# Antibody variants against a PadR-family regulator

An aspartate in a surface loop lay at the heart of the site on the target, a transcription regulator PadR N-terminal domain-containing protein from Bacteroidota. Around it were two asparagines, a tyrosine and several glutamates.

Target sequence: MKKYQLGEFEEVVLLTICILNNDAYSIAIKDEIESRLARTVSMGALHTALVRLEDKGYLKSFAGESTEERAGRPKRYFKITSLGKKAMQHAKSTRDELWQAIPQTVWQANLATN

Starting antibody Fv: VH: QVQLQESGPGLVKPSETLSLTCTVSGFSMKTHGVHWVRQAPGKGLEWLGVINGDGGTQYNTPFTSRLTISVDTSKNQFSLKLSSVTAADTAVYYCARRQDKALKHWGQGTLVTVSS VL: EIVLTQSPDFQSVTPKEKVTITCRASQSIGTKLHWYQQKPDQSPKLLIKHASTLEKGIPSRFSGSGSGTDFTLTINSLEAEDAATYYCQQSFTGLVTFGQGTKLEIK

Predicted starting complex, target first:
């Protein structure tokens, strides 16, 4: 099994790119994270994560065409790769295994009376 | 300029397969795919599914067993096939392209009638 | 599945009056709601995206508001050409869902 490296924010970025599908450019990714998770994201942090994810082979990017809303500048779109999908699936599976290993006594708060 | 145009037969017999094409221009199929939406006479809009340029698809649940959406990038065309049609499949069929999470660009639609 | 329920289904309206159409989502969708106008024998036309952003070229008498589960399309000072069917649509999930439509007719 290949070792997959995926930080927490990198995973959030990958998930958001999948949610945006064909609309995944930097400003859209930032806005989507902030609107769904009530979480402030700087463009600097986002660009760092995107560079790291592309370097790991989890994303690829390409220049799109100018849109009516962004006159004069082509957008750079991001799309998840097969390796990126495997990395997300692995991260989810690993977390699920740890969740399932938690003893039920952790969730039962009232152990004592008096 | 983004343009989409649906084409196909106007009439299909019950139990046969409805086949449509959506010819596109003004955008890269690598960056955007199309959605298919239909509207039965006098009824509302019903989403059928989506395909991107790399062939990834997602279908509305009632249609998963009968619907196939495909793409031919060399012809700038998307295609829809709906098998085992009945009179309930009589509708105007649209293809549409998403922009900023909304369906901004629509074809003019093509009426398909399912009749014996 | 997210269900969008519009109200009313039909409304007969007088020109120059204010018209309000509602859309209710079965779960919170933030502002991931869009409004379309469809005139007879025409394709749907995008009016408002992201609950409240007016699409370019749409008259300013149209406005949208709301978030979460409750959304409103408002036509301030209705004009005769606004007789059409109006649909809301959600983009919160990867599936597309439309409301059932609201038909406006001129009295």
């Amino acid at each position: 099994m290949k070792k997959y490296q995926l930080g927490e924010f990198e995973e959030v970025v990958l998930l958001t790119i999948c949610i945006l599908n064909n609309d995944a450019y930097s400003i859209a990714i930032k806005d989507e994270i902030e609107s769904r998770l009530a979480r402030t994201v700087s463009m600097g942090a986002l660009h760092t994560a995107l560079v790291r994810l592309e370097d790991k082979g989890y994303l690829k990017s390409f220049a799109g065409e100018s849109t009516e809303e962004r006159a004069g500048r082509p957008k750079r779109y991001f799309k998840i790769t097969s390796l990126g999908k495997k990395a997300m699936q692995h991260a989810k599976s690993t977390r699920d295994e740890l969740w399932q290993a938690i003893p039920q006594t952790v969730w039962q708060a009232n152990l004592a009376t008096n | 300029q983004v343009q989409l145009q649906e084409s196909g037969p106007g009439l299909v017999k019950p139990s046969e397969t409805l086949s449509l094409t959506c010819t596109v221009s003004g955008f890269s199929m690598k960056t955007h795919g199309v959605h298919w939406v239909r509207q039965a006479p006098g009824k509302g809009l019903e989403w059928l599914g989506v395909i991107n340029g790399d062939g990834g698809t997602q279908y509305n649940t009632p249609f998963t067993s009968r619907l196939t959406i495909s793409v031919d990038t060399s012809k700038n065309q998307f295609s829809l096939k709906l098998s085992s049609v009945t009179a309930a499949d009589t509708a105007v069929y649209y293809c549409a392209r998403r922009q900023d999470k909304a369906l901004k660009h629509w074809g003019q639609g093509t009426l398909v009638t399912v009749s014996s | 599945e997210i269900v969008l329920t519009q109200s009313p289904d039909f409304q007969s309206v007088t020109p120059k009056e204010k018209v309000t159409i509602t859309c209710r989502a079965s779960q919170s969708i933030g502002t991931k709601l869009h409004w379309y106008q469809q005139k007879p024998d025409q394709s749907p036309k995008l009016l408002i995206k992201h609950a409240s952003t007016l699409e370019k070229g749409i008259p300013s008498r149209f406005s949208g508001s709301g978030s979460g589960t409750d959304f409103t399309l408002t036509i301030n000072s209705l004009e005769a050409e606004d007789a059409a069917t109006y649909y809301c649509q959600q983009s919160f999930t990867g599936l597309v869902t439309f409301g059932q439509g609201t038909k406006l007719e001129i009295k």

Residues are numbered sequentially along each chain, and binder residues are labelled heavy or light. All structures and outcomes were computational predictions, assessed at the interface rather than measured.

At the start, that aspartate, target Asp23, formed a salt bridge with heavy Arg98 and a hydrogen bond with the backbone of heavy Lys101, both in CDR-H3. The light chain met target Glu32, Ser35 and Arg36 on a helix, and Glu69 in a loop.

1. Heavy Gly26Ser + light Lys49Glu left predicted binding about the same. Heavy position 26 in CDR-H1 still only grazed target Glu65, while light framework position 49 lost its salt bridge to target Glu69. New contacts may have compensated: heavy Ser28 hydrogen-bonded to target Glu65, and heavy Asp54 and Asp100 paired with target Lys79 and Lys75.

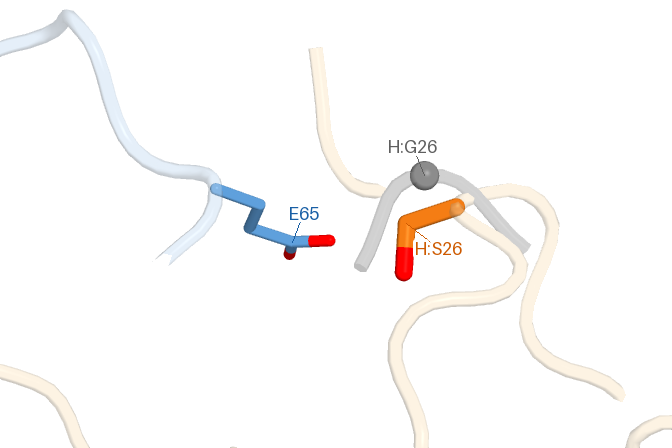
Heavy Gly26Ser near target Glu65, with the old side chain gray, the new one orange and the target's residues blue. Throughout, dashed lines are the polar contacts of just the one model drawn; the text counts only contacts that most of the models share.

2. Heavy Thr31Arg + heavy Asp100Arg was a poorer predicted binder than the start. Heavy Thr31 had rested against target Phe62, and heavy Asp100 had hydrogen-bonded to target Tyr25. The mutant could not be placed reliably. Long, positive side chains may have disrupted these contacts, but neither mutation was tested alone.

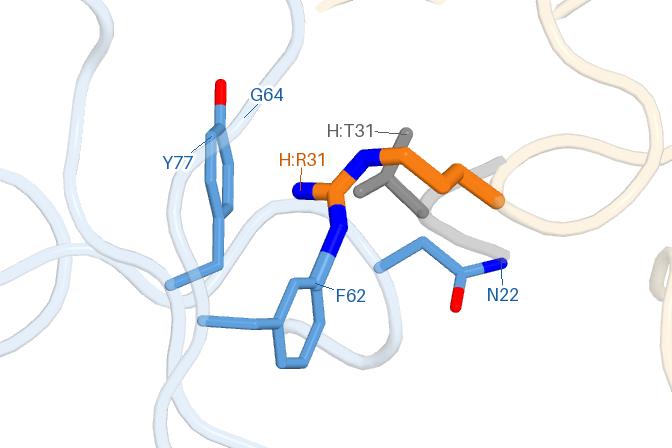
Heavy Thr31Arg with target Asn22, Phe62, Gly64 and Tyr77.

3. Heavy Lys104Phe came out level with the start in the prediction. This CDR-H3 lysine had only brushed target Glu68 and Glu69, and phenylalanine made no lasting contact, suggesting that the charge contributed little.

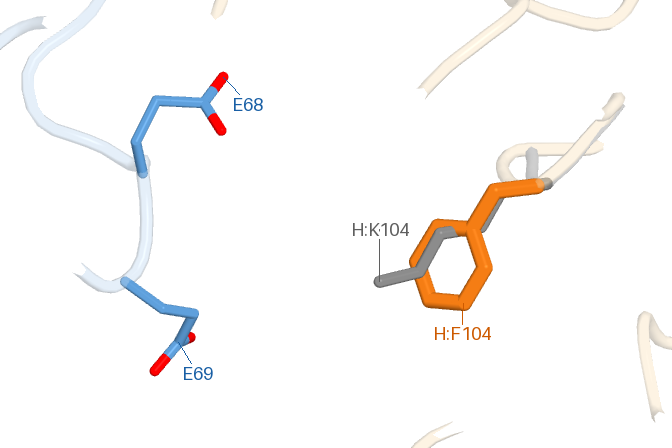
Heavy Lys104Phe near target Glu68 and Glu69.

4. Light Phe92Gln made little difference to predicted binding. This CDR-L3 position lost its packing against target Arg36 but kept its backbone hydrogen bond to that residue, so the ring appeared dispensable.

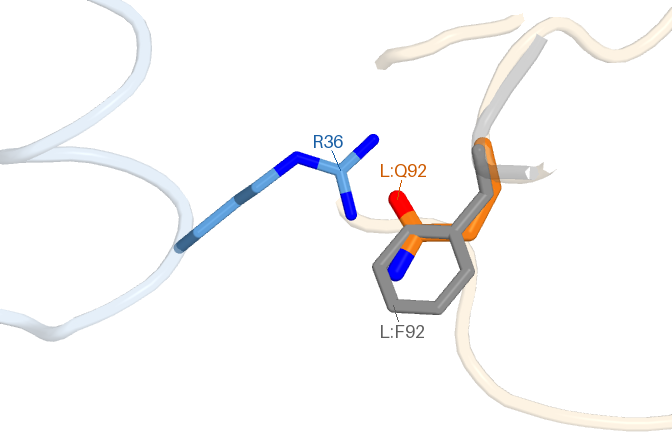
Light Phe92Gln beside target Arg36.

5. Heavy Arg98Asn + heavy Gln99Arg was predicted to bind much like the start. Heavy Asn98 replaced the salt bridge to target Asp23 with a hydrogen bond and no longer bonded to the target Leu20 backbone. Heavy Arg99 made only glancing contacts. Heavy Lys101 exchanged its salt bridge with target Glu32 for a hydrogen bond to the target Ile19 backbone.

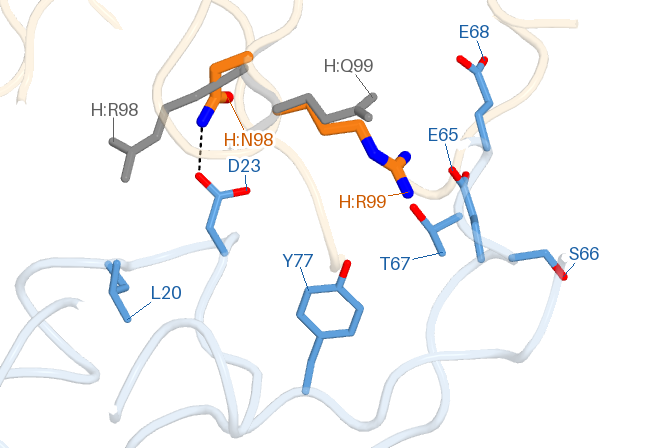
Heavy Arg98Asn + heavy Gln99Arg with target residues including Leu20, Asp23, Glu68 and Tyr77.

6. Heavy Gly26His + heavy Asn52Lys came out behind the start in the prediction. The original residues had lightly touched the target, the glycine at Glu65 and the CDR-H2 asparagine at Asn21, Asn22 and Lys79. A lysine near target Lys79 may have been repelled, but with two mutations and no dependable model of the complex, the cause stayed uncertain.

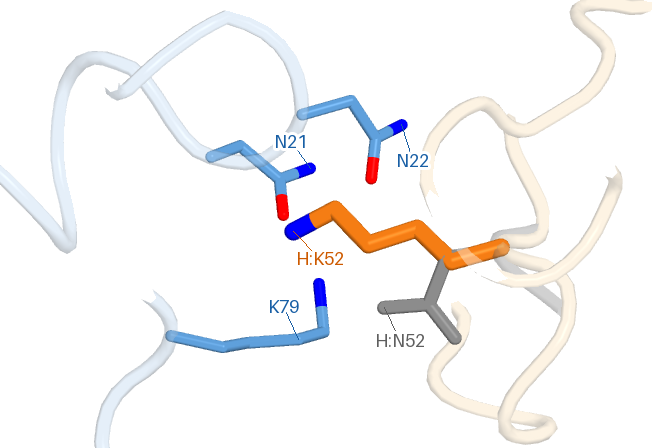
Heavy Asn52Lys, overlaid on the earlier design's pose, with target Asn21, Asn22 and Lys79.

7. Heavy Gly33Asn was predicted to boost binding and became the running best. Glycine had scarcely reached target Asn22, whereas the new CDR-H1 amide hydrogen-bonded to it. Amides both donate and accept hydrogen bonds, which probably suited this polar loop. Heavy Asp54 also paired with target Lys79, and CDR-H3 added hydrogen bonds to target Asn21 and Asp23, although heavy Lys101 lost its bridge to target Glu32.

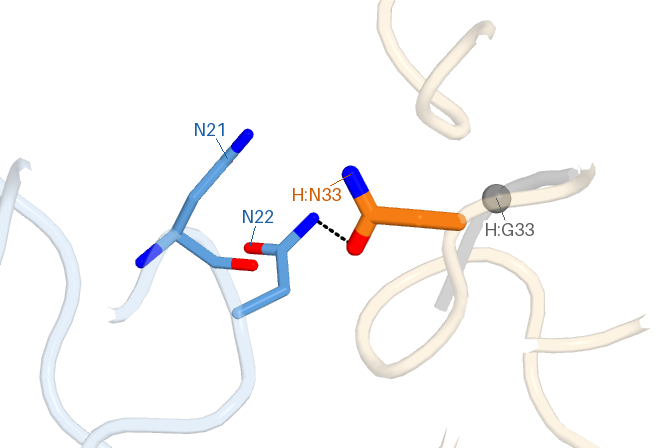
Heavy Gly33Asn beside target Asn21 and Asn22.

8. Heavy Asn52Asp + light Gly30Thr came out ahead in the prediction, and both mutations were kept. Heavy Asp52 still only skimmed target Asn21 and Asn22, light Thr30 in CDR-L1 just reached target Ser35, and heavy Asp100 gained packing against target Tyr25. Negative charge near target Lys79 may have helped, consistent with mutant 6, but the two contributions could not be separated.

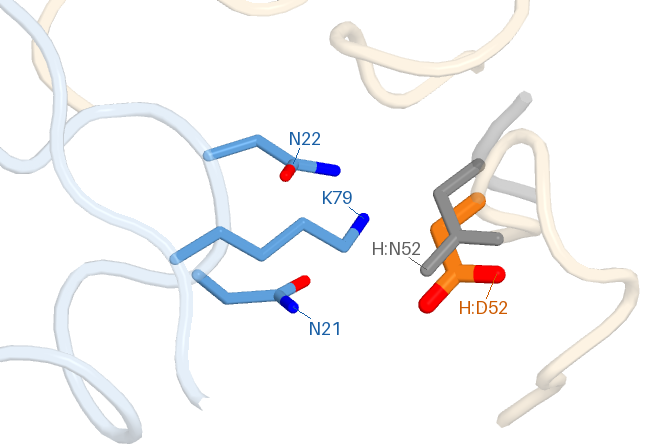
Heavy Asn52Asp with target Asn21, Asn22 and Lys79.

9. Heavy Arg98Gln + light Lys56Pro was a better predicted binder and became the running best. Heavy Gln98 hydrogen-bonded to target Asp23, giving up the salt bridge and the bonds to the backbone of target Leu20 and Asn21. In CDR-L2, light Pro56 made no stable contact but removed a positive charge close to target Arg70. Reduced repulsion was a plausible reason, though neither mutation was isolated.

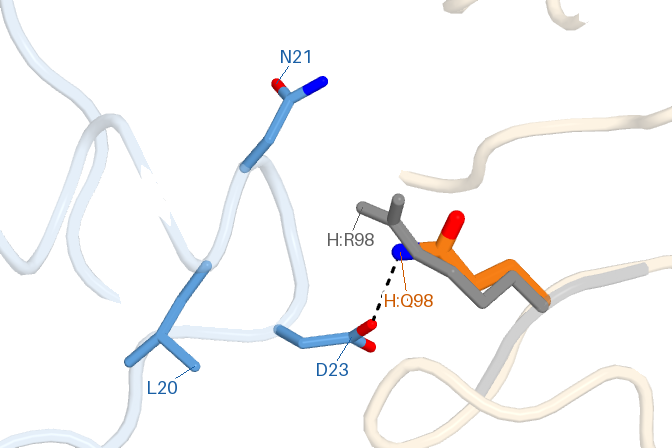
Heavy Arg98Gln with target Leu20, Asn21 and Asp23.

10. Heavy Gln99Arg + heavy Lys104Arg roughly matched the running best in the prediction and was not kept. Where glutamine had grazed target Asp23, heavy Arg99 formed a salt bridge, also bonding to the target Asn22 backbone and lying against target Tyr77. Two losses may have offset this: the salt bridge that heavy Lys104 had by then made with target Glu69, and the hydrogen bond from heavy Asp100 to target Tyr25.

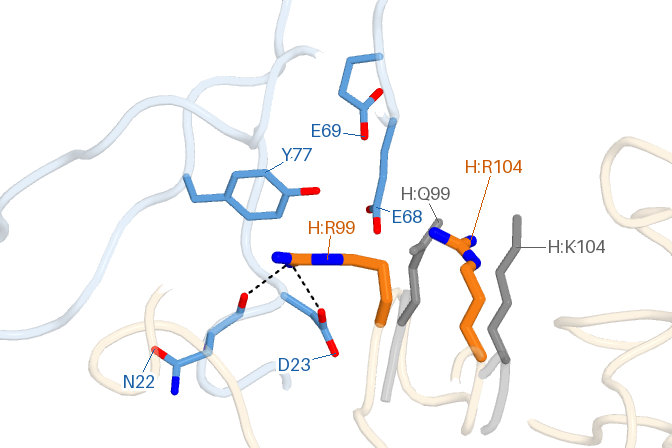
Heavy Gln99Arg + heavy Lys104Arg with target Asn22, Asp23, Glu68, Glu69 and Tyr77.

11. Heavy Lys101Arg left predicted binding essentially unchanged, and lysine stayed. Arginine lost the hydrogen bond to the target Ile19 backbone but preserved the packing against target Leu20 and the backbone bond to target Asp23. Either long, basic side chain seemed adequate.

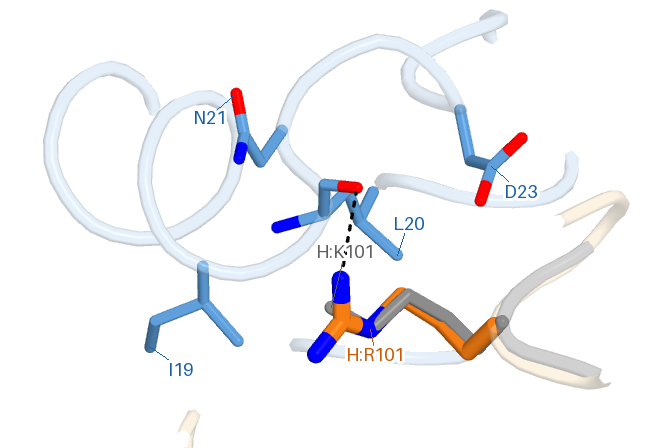
Heavy Lys101Arg with target Ile19, Leu20, Asn21 and Asp23.

12. Heavy Asp52Tyr + light Lys32Gln was a far poorer predicted binder than the running best. Light Lys32 had made a salt bridge with target Glu32 and a hydrogen bond with target Ser35. Neutral glutamine could not supply that bridge, and tyrosine may have crowded target Asn21 and Asn22. No reliable binding arrangement emerged, and either mutation could have been responsible.

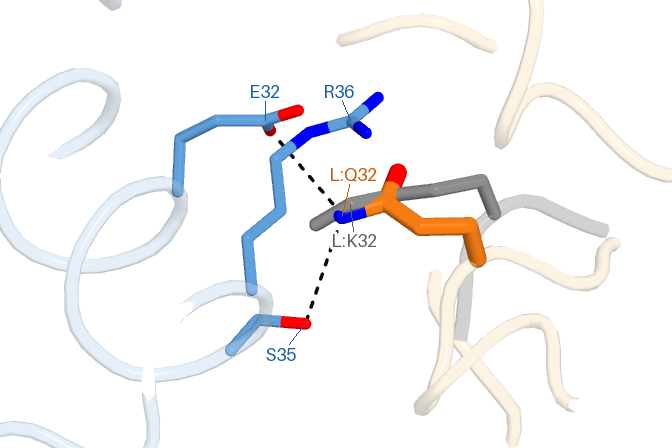
Light Lys32Gln with target Glu32, Ser35 and Arg36.

13. Heavy Val34Phe was predicted to boost binding and was carried forward. Neither side chain at this CDR-H1 position made sustained contact with the target, but heavy Asp52 gained a hydrogen bond to target Asn21. The larger residue may have acted indirectly, by adjusting the neighbouring loops.

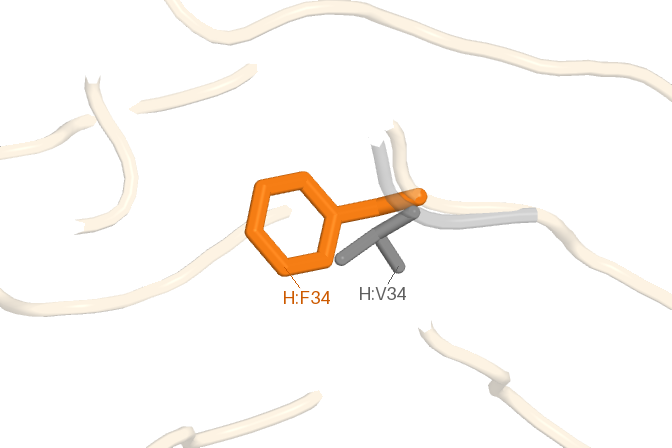
Heavy Val34Phe, with no target residue close enough to be drawn.

14. Heavy Gln99Lys + light Pro56His came out even with the running best in the prediction and was set aside. Both positions had been in faint contact with the target. Heavy Lys99 now formed a salt bridge with target Glu68 and a hydrogen bond with target Tyr77, and light His56 leaned on target Arg70. The contacts did not explain the lack of gain.

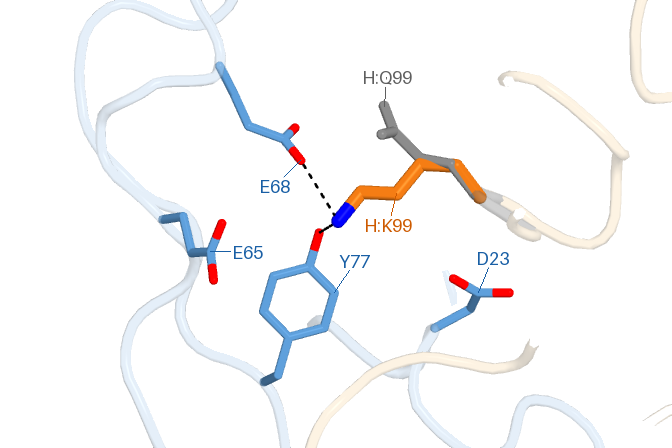
Heavy Gln99Lys with target Asp23, Glu65, Glu68 and Tyr77.

15. Heavy Ser28Asp + light Pro56Ser had no clear effect on predicted binding. Heavy position 28 in CDR-H1 had no persistent target contact before or after, and light position 56 lost only a marginal one with target Glu69.

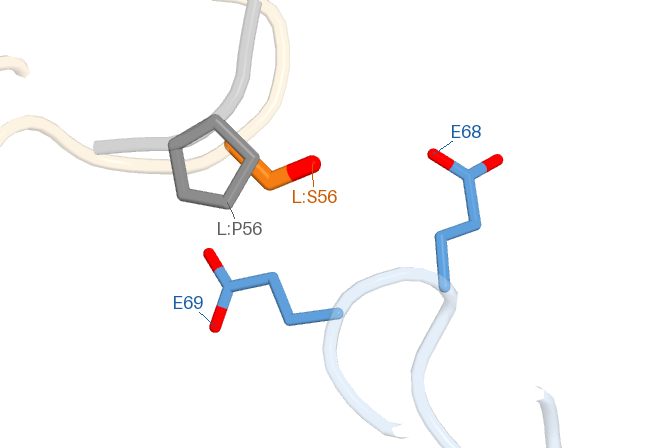
Light Pro56Ser near target Glu68 and Glu69.

The overall best was mutant 13, a far better predicted binder than the start, with a confidently modelled interface. It carried heavy Gly33Asn + Val34Phe + Asn52Asp + Arg98Gln and light Gly30Thr + Lys56Pro.

Final antibody Fv: VH: QVQLQESGPGLVKPSETLSLTCTVSGFSMKTHNFHWVRQAPGKGLEWLGVIDGDGGTQYNTPFTSRLTISVDTSKNQFSLKLSSVTAADTAVYYCARQQDKALKHWGQGTLVTVSS VL: EIVLTQSPDFQSVTPKEKVTITCRASQSITTKLHWYQQKPDQSPKLLIKHASTLEPGIPSRFSGSGSGTDFTLTINSLEAEDAATYYCQQSFTGLVTFGQGTKLEIK

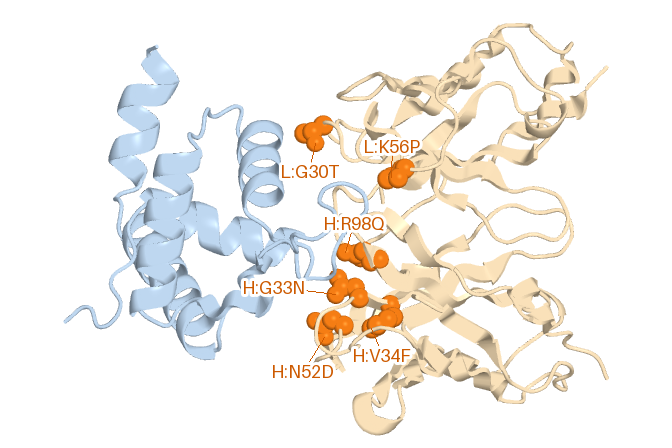
The whole final complex, with the target pale blue, the binder pale orange and the side chains that differ from the start as orange spheres.

The predictions favored compact hydrogen-bonding partners for the target loop from Asn21 to Tyr25: heavy Asn33 and Asp52 for the asparagines, heavy Gln98 for Asp23 and heavy Asp100 for Tyr25. They also favored heavy Phe34 behind the interface and accepted lysine or arginine at heavy position 101, against target Leu20. Around this core, the best model set heavy Thr31 against target Phe62 and light Thr30 against target Ser35. It matched charges through heavy Asp54 with target Lys79, heavy Arg97 with target Glu65 and light Lys32 with target Glu32, while light position 92 bonded to target Arg36 through its backbone.

On the evidence of paired mutations only, the predictions argued against arginines at heavy positions 31 and 100, a bulky or positive residue at heavy position 52, loss of the light Lys32 charge, and lysine at light position 56. Mutants that added salt bridges from heavy position 99 brought no net predicted gain.